Mutating a minibinder against the murein endopeptidase MepS

Target, the murein DD-endopeptidase MepS/murein LD-carboxypeptidase from Yersiniaceae: MLKIFTPLIFVLTSLSATSVTASTSTKQDFFNLPLLGENAPGKSEHRDDMQRLKKILNHYDEWEGVRYKLGGNSRKGIDCSAYMQRIFEDEFSYSLPRTAHEQIKLGSRIAKNELNTGDLVFFKISSQKHHVGVYIGNGKFVHASSKVGITVSELNNQYWKTKYDQARRINHAEA

Starting minibinder, 69 residues: NPAEANLLAYVAGVQILMALGDTPATRARVARLLAGYPPAVAERFERRRLVLERGKRHDDRLAERGETE

Here is the predicted structure of the unmutated complex.
Amino acid sequence: MLKIFTPLIFVLTSLSATSVTASTSTKQDFFNLPLLGENAPGKSEHRDDMQRLKKILNHYDEWEGVRYKLGGNSRKGIDCSAYMQRIFEDEFSYSLPRTAHEQIKLGSRIAKNELNTGDLVFFKISSQKHHVGVYIGNGKFVHASSKVGITVSELNNQYWKTKYDQARRINHAEA
Amino acid sequence: NPAEANLLAYVAGVQILMALGDTPATRARVARLLAGYPPAVAERFERRRLVLERGKRHDDRLAERGETE
Repeated sequence: MLKIFTPLIFVLTSLSATSVTASTSTKQDFFNLPLLGENAPGKSEHRDDMQRLKKILNHYDEWEGVRYKLGGNSRKGIDCSAYMQRIFEDEFSYSLPRTAHEQIKLGSRIAKNELNTGDLVFFKISSQKHHVGVYIGNGKFVHASSKVGITVSELNNQYWKTKYDQARRINHAEA
Repeated sequence: NPAEANLLAYVAGVQILMALGDTPATRARVARLLAGYPPAVAERFERRRLVLERGKRHDDRLAERGETE
């Protein structure tokens, strides 16, 4: 229900000086991020979401180009669950267990339509293999892909959509 | 703090791109947003945009071919 507000923030009124007549200060804010803060209920949750996104994107920039390596846990090569360990340790001061199979058991289970930035998303690649990433909003997640390394993918892409298993929210202190 | 403002502008640009899609109109809007910041901010955004585009192309290949991750 409240997720409708998120699409409205991005789409329509943000492109135009819809009226220019009365909105000098509103126009300065109008099509920038202020819409995200101005009309959203729970303004502290919105700020927290932006802070988590900032941390994840900054971390992602530092790790760009790192290739996938099954069992890897370093800049020489890293797998999906180890990459989640690095993000959560480095940015959120939280130690995740090593494997996706262990990580999927943590935190609170989150419905797909209730995802927030920072939630872990899990995919069942085969009966014996899970893949994991971290949600960054707008249907997108960051992960270490076995084919292209650290990248962003879409939950609604047909491949990921059909393999989607569940999401988990780790409660951790903002620091 | 100029460094924090620069980072937030970069994040805002990426968020807009993710929300609206990578179209000429979206790129123009982000360019206008970032025009008030040092050129390094726009350069960082462009590098991220290309990585996002590459990831999307890979995902489309997975979906089309039935290949596995």

In the starting model, binder helix 1 lay against a target helix bearing Leu53, Lys54, Leu57 and Asp61. Binder helix 3 ran past target Tyr60 and Val152 toward Tyr159 and Trp160, and the binder's terminal loop reached target Ser145 and Ser146. All structures here were computed, and every statement about binding is a prediction drawn from a modeled interface, not a measurement. Each mutant was compared with its parent, the best design up to that point.

The first mutant, Thr68→Glu, had about the same predicted affinity as the starting design. In the binder's terminal loop, threonine had hydrogen-bonded to target Tyr159, whereas the longer, negatively charged glutamate formed a salt bridge with target Lys163. One polar interaction apparently replaced another of similar value, and the parent was retained.

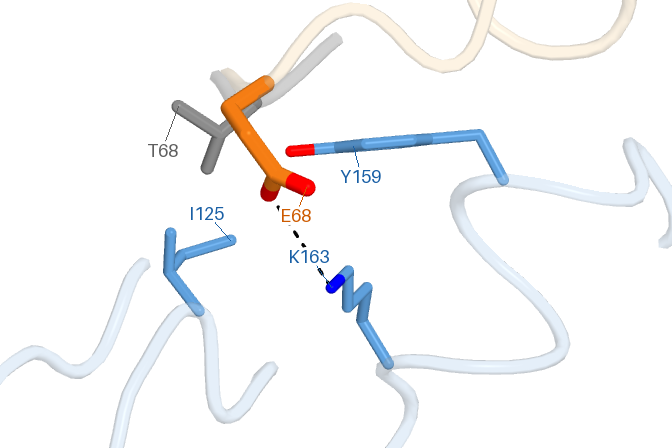
Thr68→Glu near target Ile125, Tyr159 and Lys163, with the old side chain in gray, the new one in orange and target residues in blue. In every panel, a dashed line is a polar contact in that particular model; only those that persist from model to model count as bonds in the text.

Ala19→Asn, in helix 1, came out behind in the prediction and was dropped. Alanine had only grazed target Asn138, and asparagine made a hydrogen bond to it. Binder Ala63 also gained contact with target Gln158, but binder Met18 lost its backbone hydrogen bond to target Lys140. A new hydrogen bond need not be a net gain, since both partners must give up bonds to water to form it.

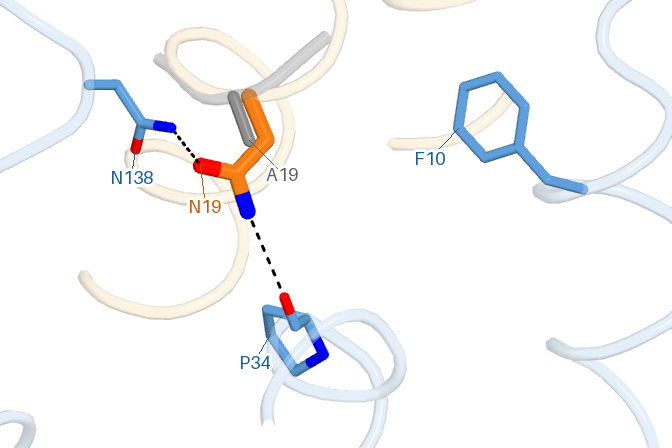
Ala19→Asn with target Phe10, Pro34 and Asn138.

With Ile16→Glu, also in helix 1, predicted binding was stronger, and this mutant became the parent. Neither side chain kept up any contact with the target. The only gain was elsewhere, where Leu33 in binder helix 2 settled against target Phe30, so the contacts offer no direct explanation.

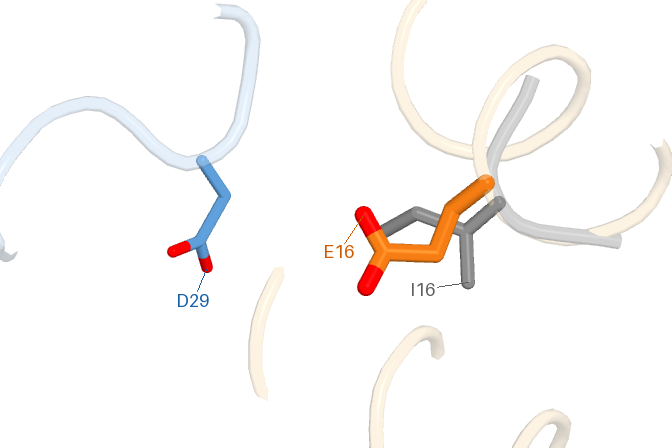
Ile16→Glu with target Asp29.

The calculation favored Leu7→Asp, which was carried forward alongside Glu16. The helix 1 leucine had rested against target Lys54 and Asn58, and aspartate kept only the lysine contact. Binder Tyr10 shifted from target Asp61 to Leu57, binder Val51 met target Tyr60, and binder Leu8 left target Lys54. A carboxylate may suit the positively charged lysine better than a hydrocarbon does, although no salt bridge appeared and the surrounding rearrangement could also have contributed.

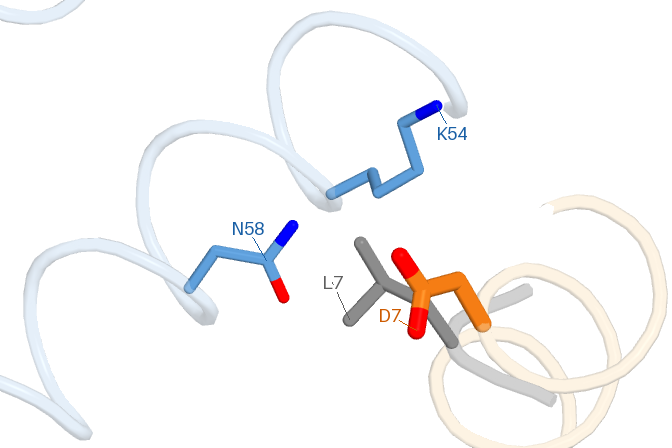
Leu7→Asp beside target Lys54 and Asn58.

Thr68→Asp left predicted affinity essentially unchanged and was not kept. Aspartate gave up the threonine's hydrogen bond to target Tyr159, touched target Ile125 and paired with target Lys163. As with glutamate, the exchange seemed even, perhaps because a salt bridge from a terminal loop is worth little in water.

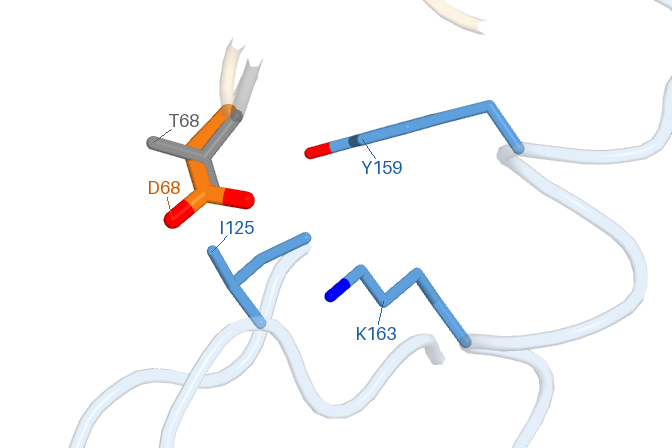
Thr68→Asp among target Ile125, Tyr159 and Lys163.

The His58→Trp mutant was expected to be a much weaker binder and was discarded. On helix 3, histidine had lain against Lys147 and Val148 of the target. Tryptophan held only Val148, and a new contact between binder Arg48 and target Leu57 did not make up the difference. The bulky indole may have fitted poorly where the smaller ring had sat.

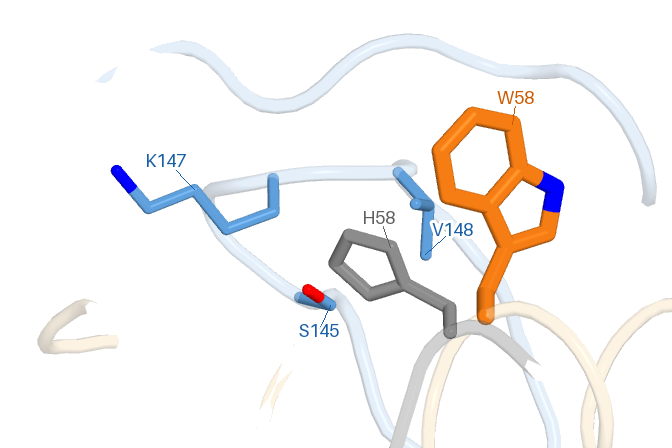
His58→Trp with target Ser145, Lys147 and Val148.

Val11→Ala came out level in the prediction, so valine stayed. From the middle of helix 1, it had touched target Met50, Leu53 and Lys54, and alanine no longer reached Met50. Meanwhile, binder Glu4 and Asp7 gained hydrogen bonds to target Gln51 and Asn58, respectively, and binder Leu8 returned to target Lys54. These additions may have offset the lost hydrophobic surface.

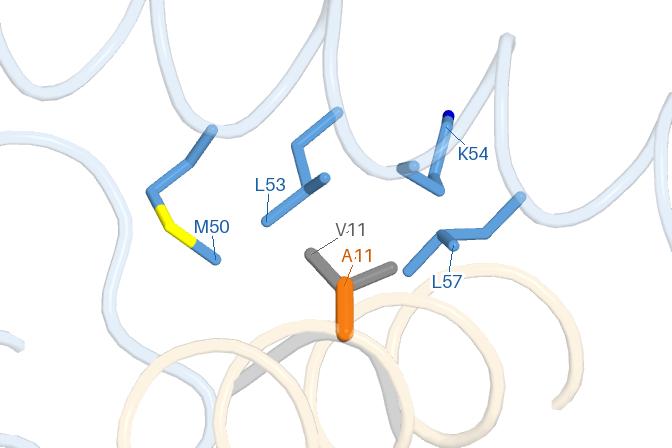
Val11→Ala, with the old binder laid onto the new pose, near target Met50, Leu53, Lys54 and Leu57.

Predicted affinity was lower for Ala19→Asp, and the parent stood. Like asparagine, aspartate turned a glancing contact with target Asn138 into a hydrogen bond, while the distant binder Glu69 lost touch with target Ile125. Both results suggest that alanine suited this position, possibly because it supports a helix better than either replacement and has no polar side chain to strip of water.

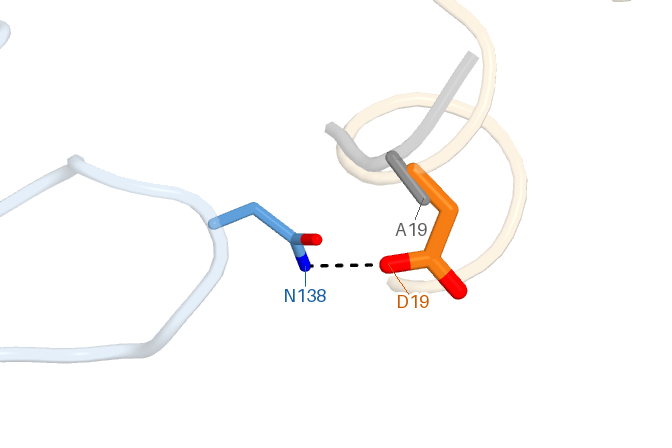
Ala19→Asp next to target Asn138.

Gln15→Ile was strongly disfavored by the calculation and was set aside. The helix 1 glutamine had leaned on target Leu53, and isoleucine touched both Leu53 and Met50. At the other end of the interface, however, binder Asp60 lost its hydrogen bond to target Asn157, and binder Glu69 parted from target Ile125. The branched side chain may have shifted the whole binder, gaining local hydrophobic contact at the expense of the overall fit.

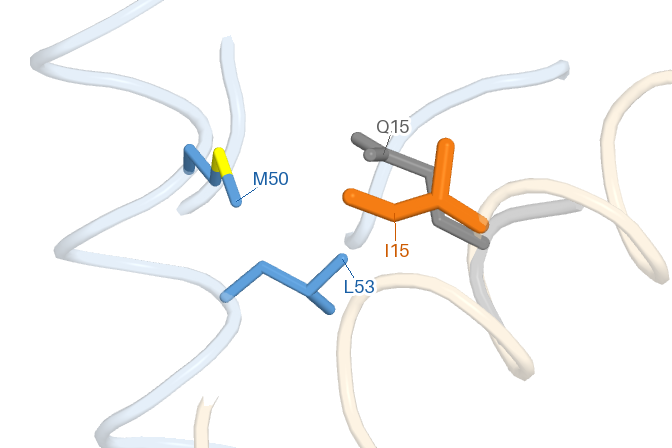
Gln15→Ile, with the old binder laid onto the new pose, beside target Met50 and Leu53.

Glu4→Asn made no appreciable difference to predicted binding and was not adopted. Near the start of helix 1, the glutamate's salt bridge with target Lys54 became a hydrogen bond to the same residue. A neutral polar partner therefore seemed sufficient here.

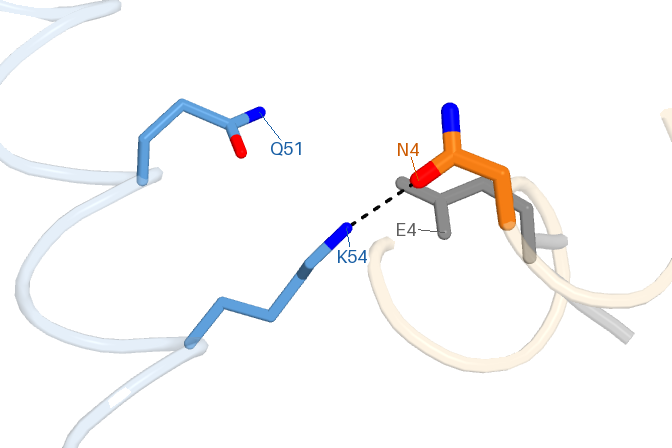
Glu4→Asn with target Gln51 and Lys54.

The Glu69→Leu mutant was expected to bind about as well as the parent, which remained in place. At the binder's C-terminus, leucine lost the glutamate's hydrogen bonds to target Ser145 and Ser146 and its contact with Ile125. It still lay against target His131, Tyr159 and Trp160, and its backbone still bonded to target Lys129 and Tyr159. The serine bonds may have added little net benefit, or a nonpolar side chain among the aromatic rings may have compensated.

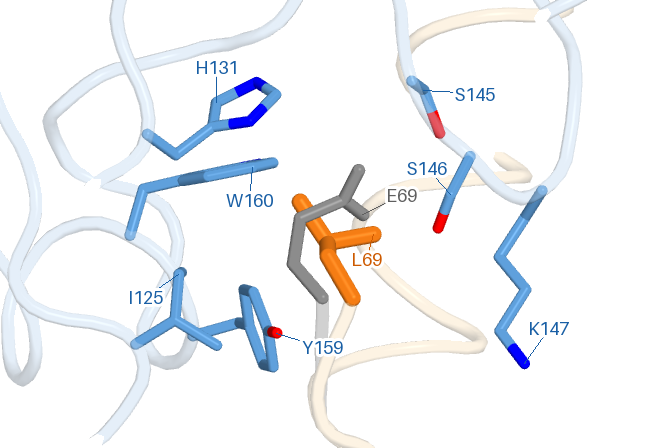
Glu69→Leu among target Ile125, His131, Ser145, Ser146, Lys147, Tyr159 and Trp160.

Arg48→Met came out ahead in the prediction and joined Asp7 and Glu16 in the parent. The helix 3 arginine had lain against target Tyr60 and formed a salt bridge with target Asp61. Methionine kept only the tyrosine contact, which suggests that a flexible, uncharged side chain suited the aromatic ring and that this salt bridge was dispensable. Changes on helix 1 may have helped too: binder Glu4 pressed against target Lys54 and hydrogen-bonded to Gln51, and binder Asp7 bonded to target Asn58.

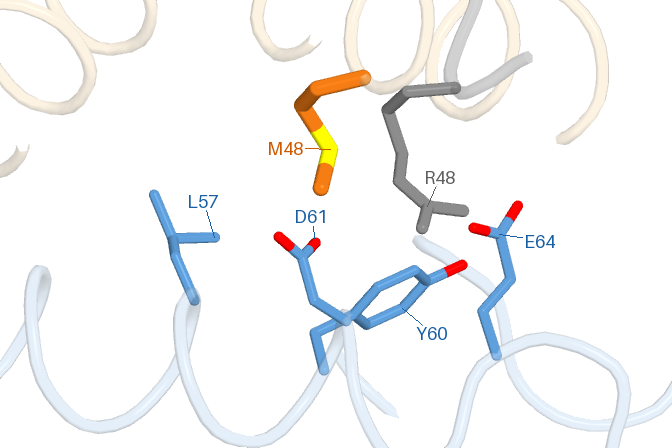
Arg48→Met with target Leu57, Tyr60, Asp61 and Glu64.

For His58→Val, predicted affinity was about the same, and histidine was retained. Valine kept the contact with target Val148 but lost both the contact with Lys147 and the hydrogen bond that histidine made to target Ser145 in this parent. Its neighbors adjusted: binder Leu62 traded target Trp160 for Lys147, binder Val51 and Ala63 reached target Val152 and Tyr159, respectively, and binder Asp59 lost its bond to the backbone of target Glu154. Set beside the tryptophan result, this points to a limit on size more than a need for histidine.

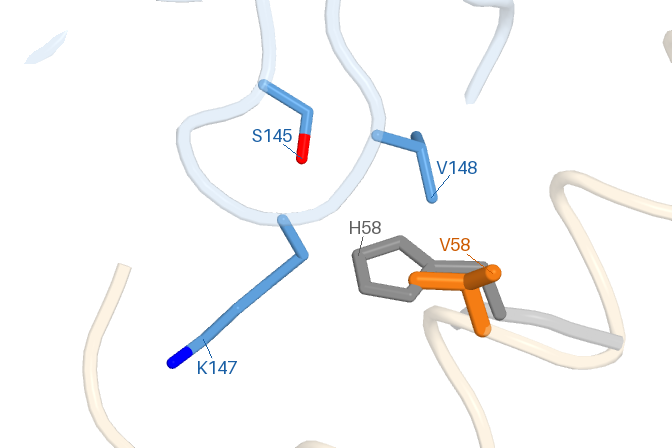
His58→Val with target Ser145, Lys147 and Val148.

Thr68→Asp, made again in the parent carrying Met48, was neither favored nor disfavored by the calculation and was left out. Here threonine had made a backbone hydrogen bond to target Lys147. Aspartate instead touched target Ile125 and formed the salt bridge to Lys163, while binder Glu69 gained contact with target His131 and Ser146. The loop seemed to have several arrangements of similar worth.

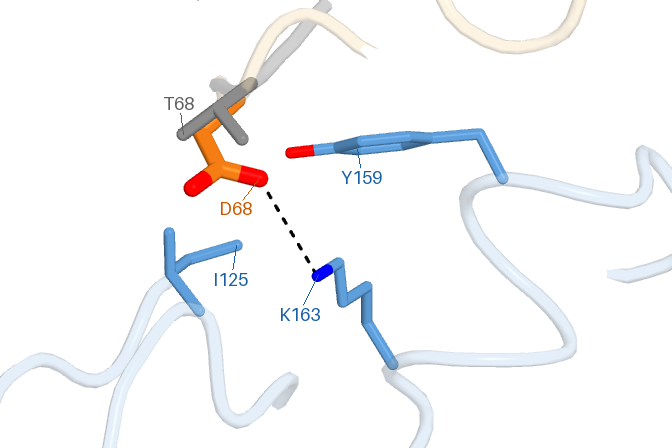
Thr68→Asp near target Ile125, Tyr159 and Lys163.

Predicted binding held steady with Leu33→Gln, and the parent was unchanged. Neither residue at this helix 2 position had a lasting target contact, and the only gain was a backbone hydrogen bond from binder Glu69 to target Ser146. The earlier contact between binder Leu33 and target Phe30 had already gone, which suggests that it was never a firm anchor.

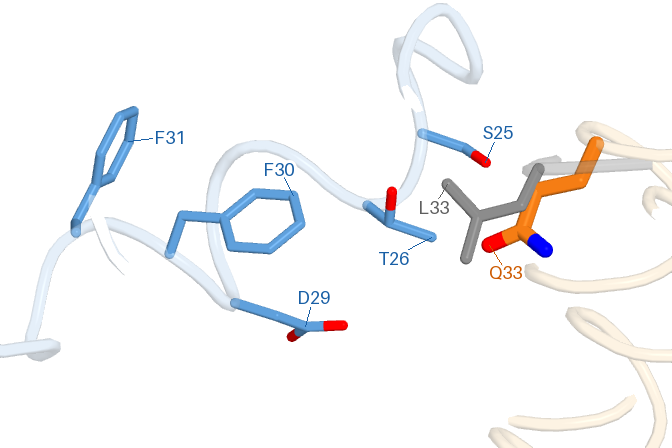
Leu33→Gln with target Ser25, Thr26, Asp29, Phe30 and Phe31.

The best design overall was Leu7→Asp/Ile16→Glu/Arg48→Met. Its predicted affinity was much higher than that of the starting design, and its interface was modeled with confidence.

Final sequence: NPAEANDLAYVAGVQELMALGDTPATRARVARLLAGYPPAVAERFERMRLVLERGKRHDDRLAERGETE

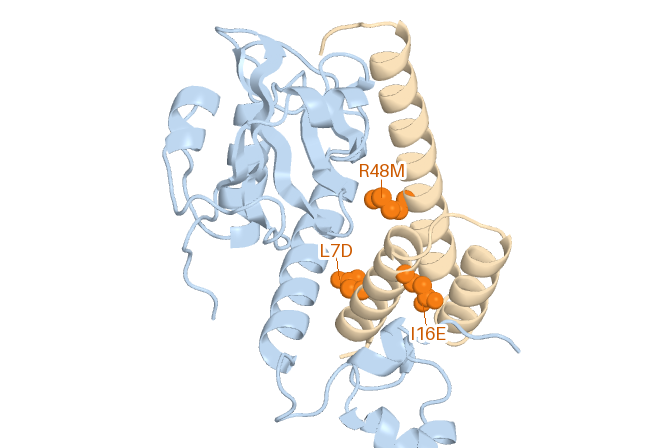
The final complex, with the target in pale blue, the binder in pale orange and the side chains that differ from the start as orange spheres.

Taken together, the predictions favored a hydrophobic contact face with polar edges. On binder helix 1, Tyr10, Val11, Val14 and Gln15 covered target Leu53 and Leu57, while binder Met18 reached target Ile136. Near target Lys54, aspartate was preferred to leucine at binder position 7, and either glutamate or asparagine served at position 4. Glutamate was preferred to isoleucine at position 16, for reasons the contacts left open. On helix 3, the calculation favored methionine at position 48 against target Tyr60, and accepted histidine or valine at position 58 against target Val148.

Binder Arg44, Leu52, Asp59 and Leu62 also carried the modeled interface, meeting target Asp61, Val152, Ser153 and Trp160, respectively, although none was mutated. Binder positions 11, 33, 68 and 69 tolerated the replacements tried without benefit. The predictions argued against asparagine or aspartate at position 19, and most strongly against isoleucine at position 15 and tryptophan at position 58.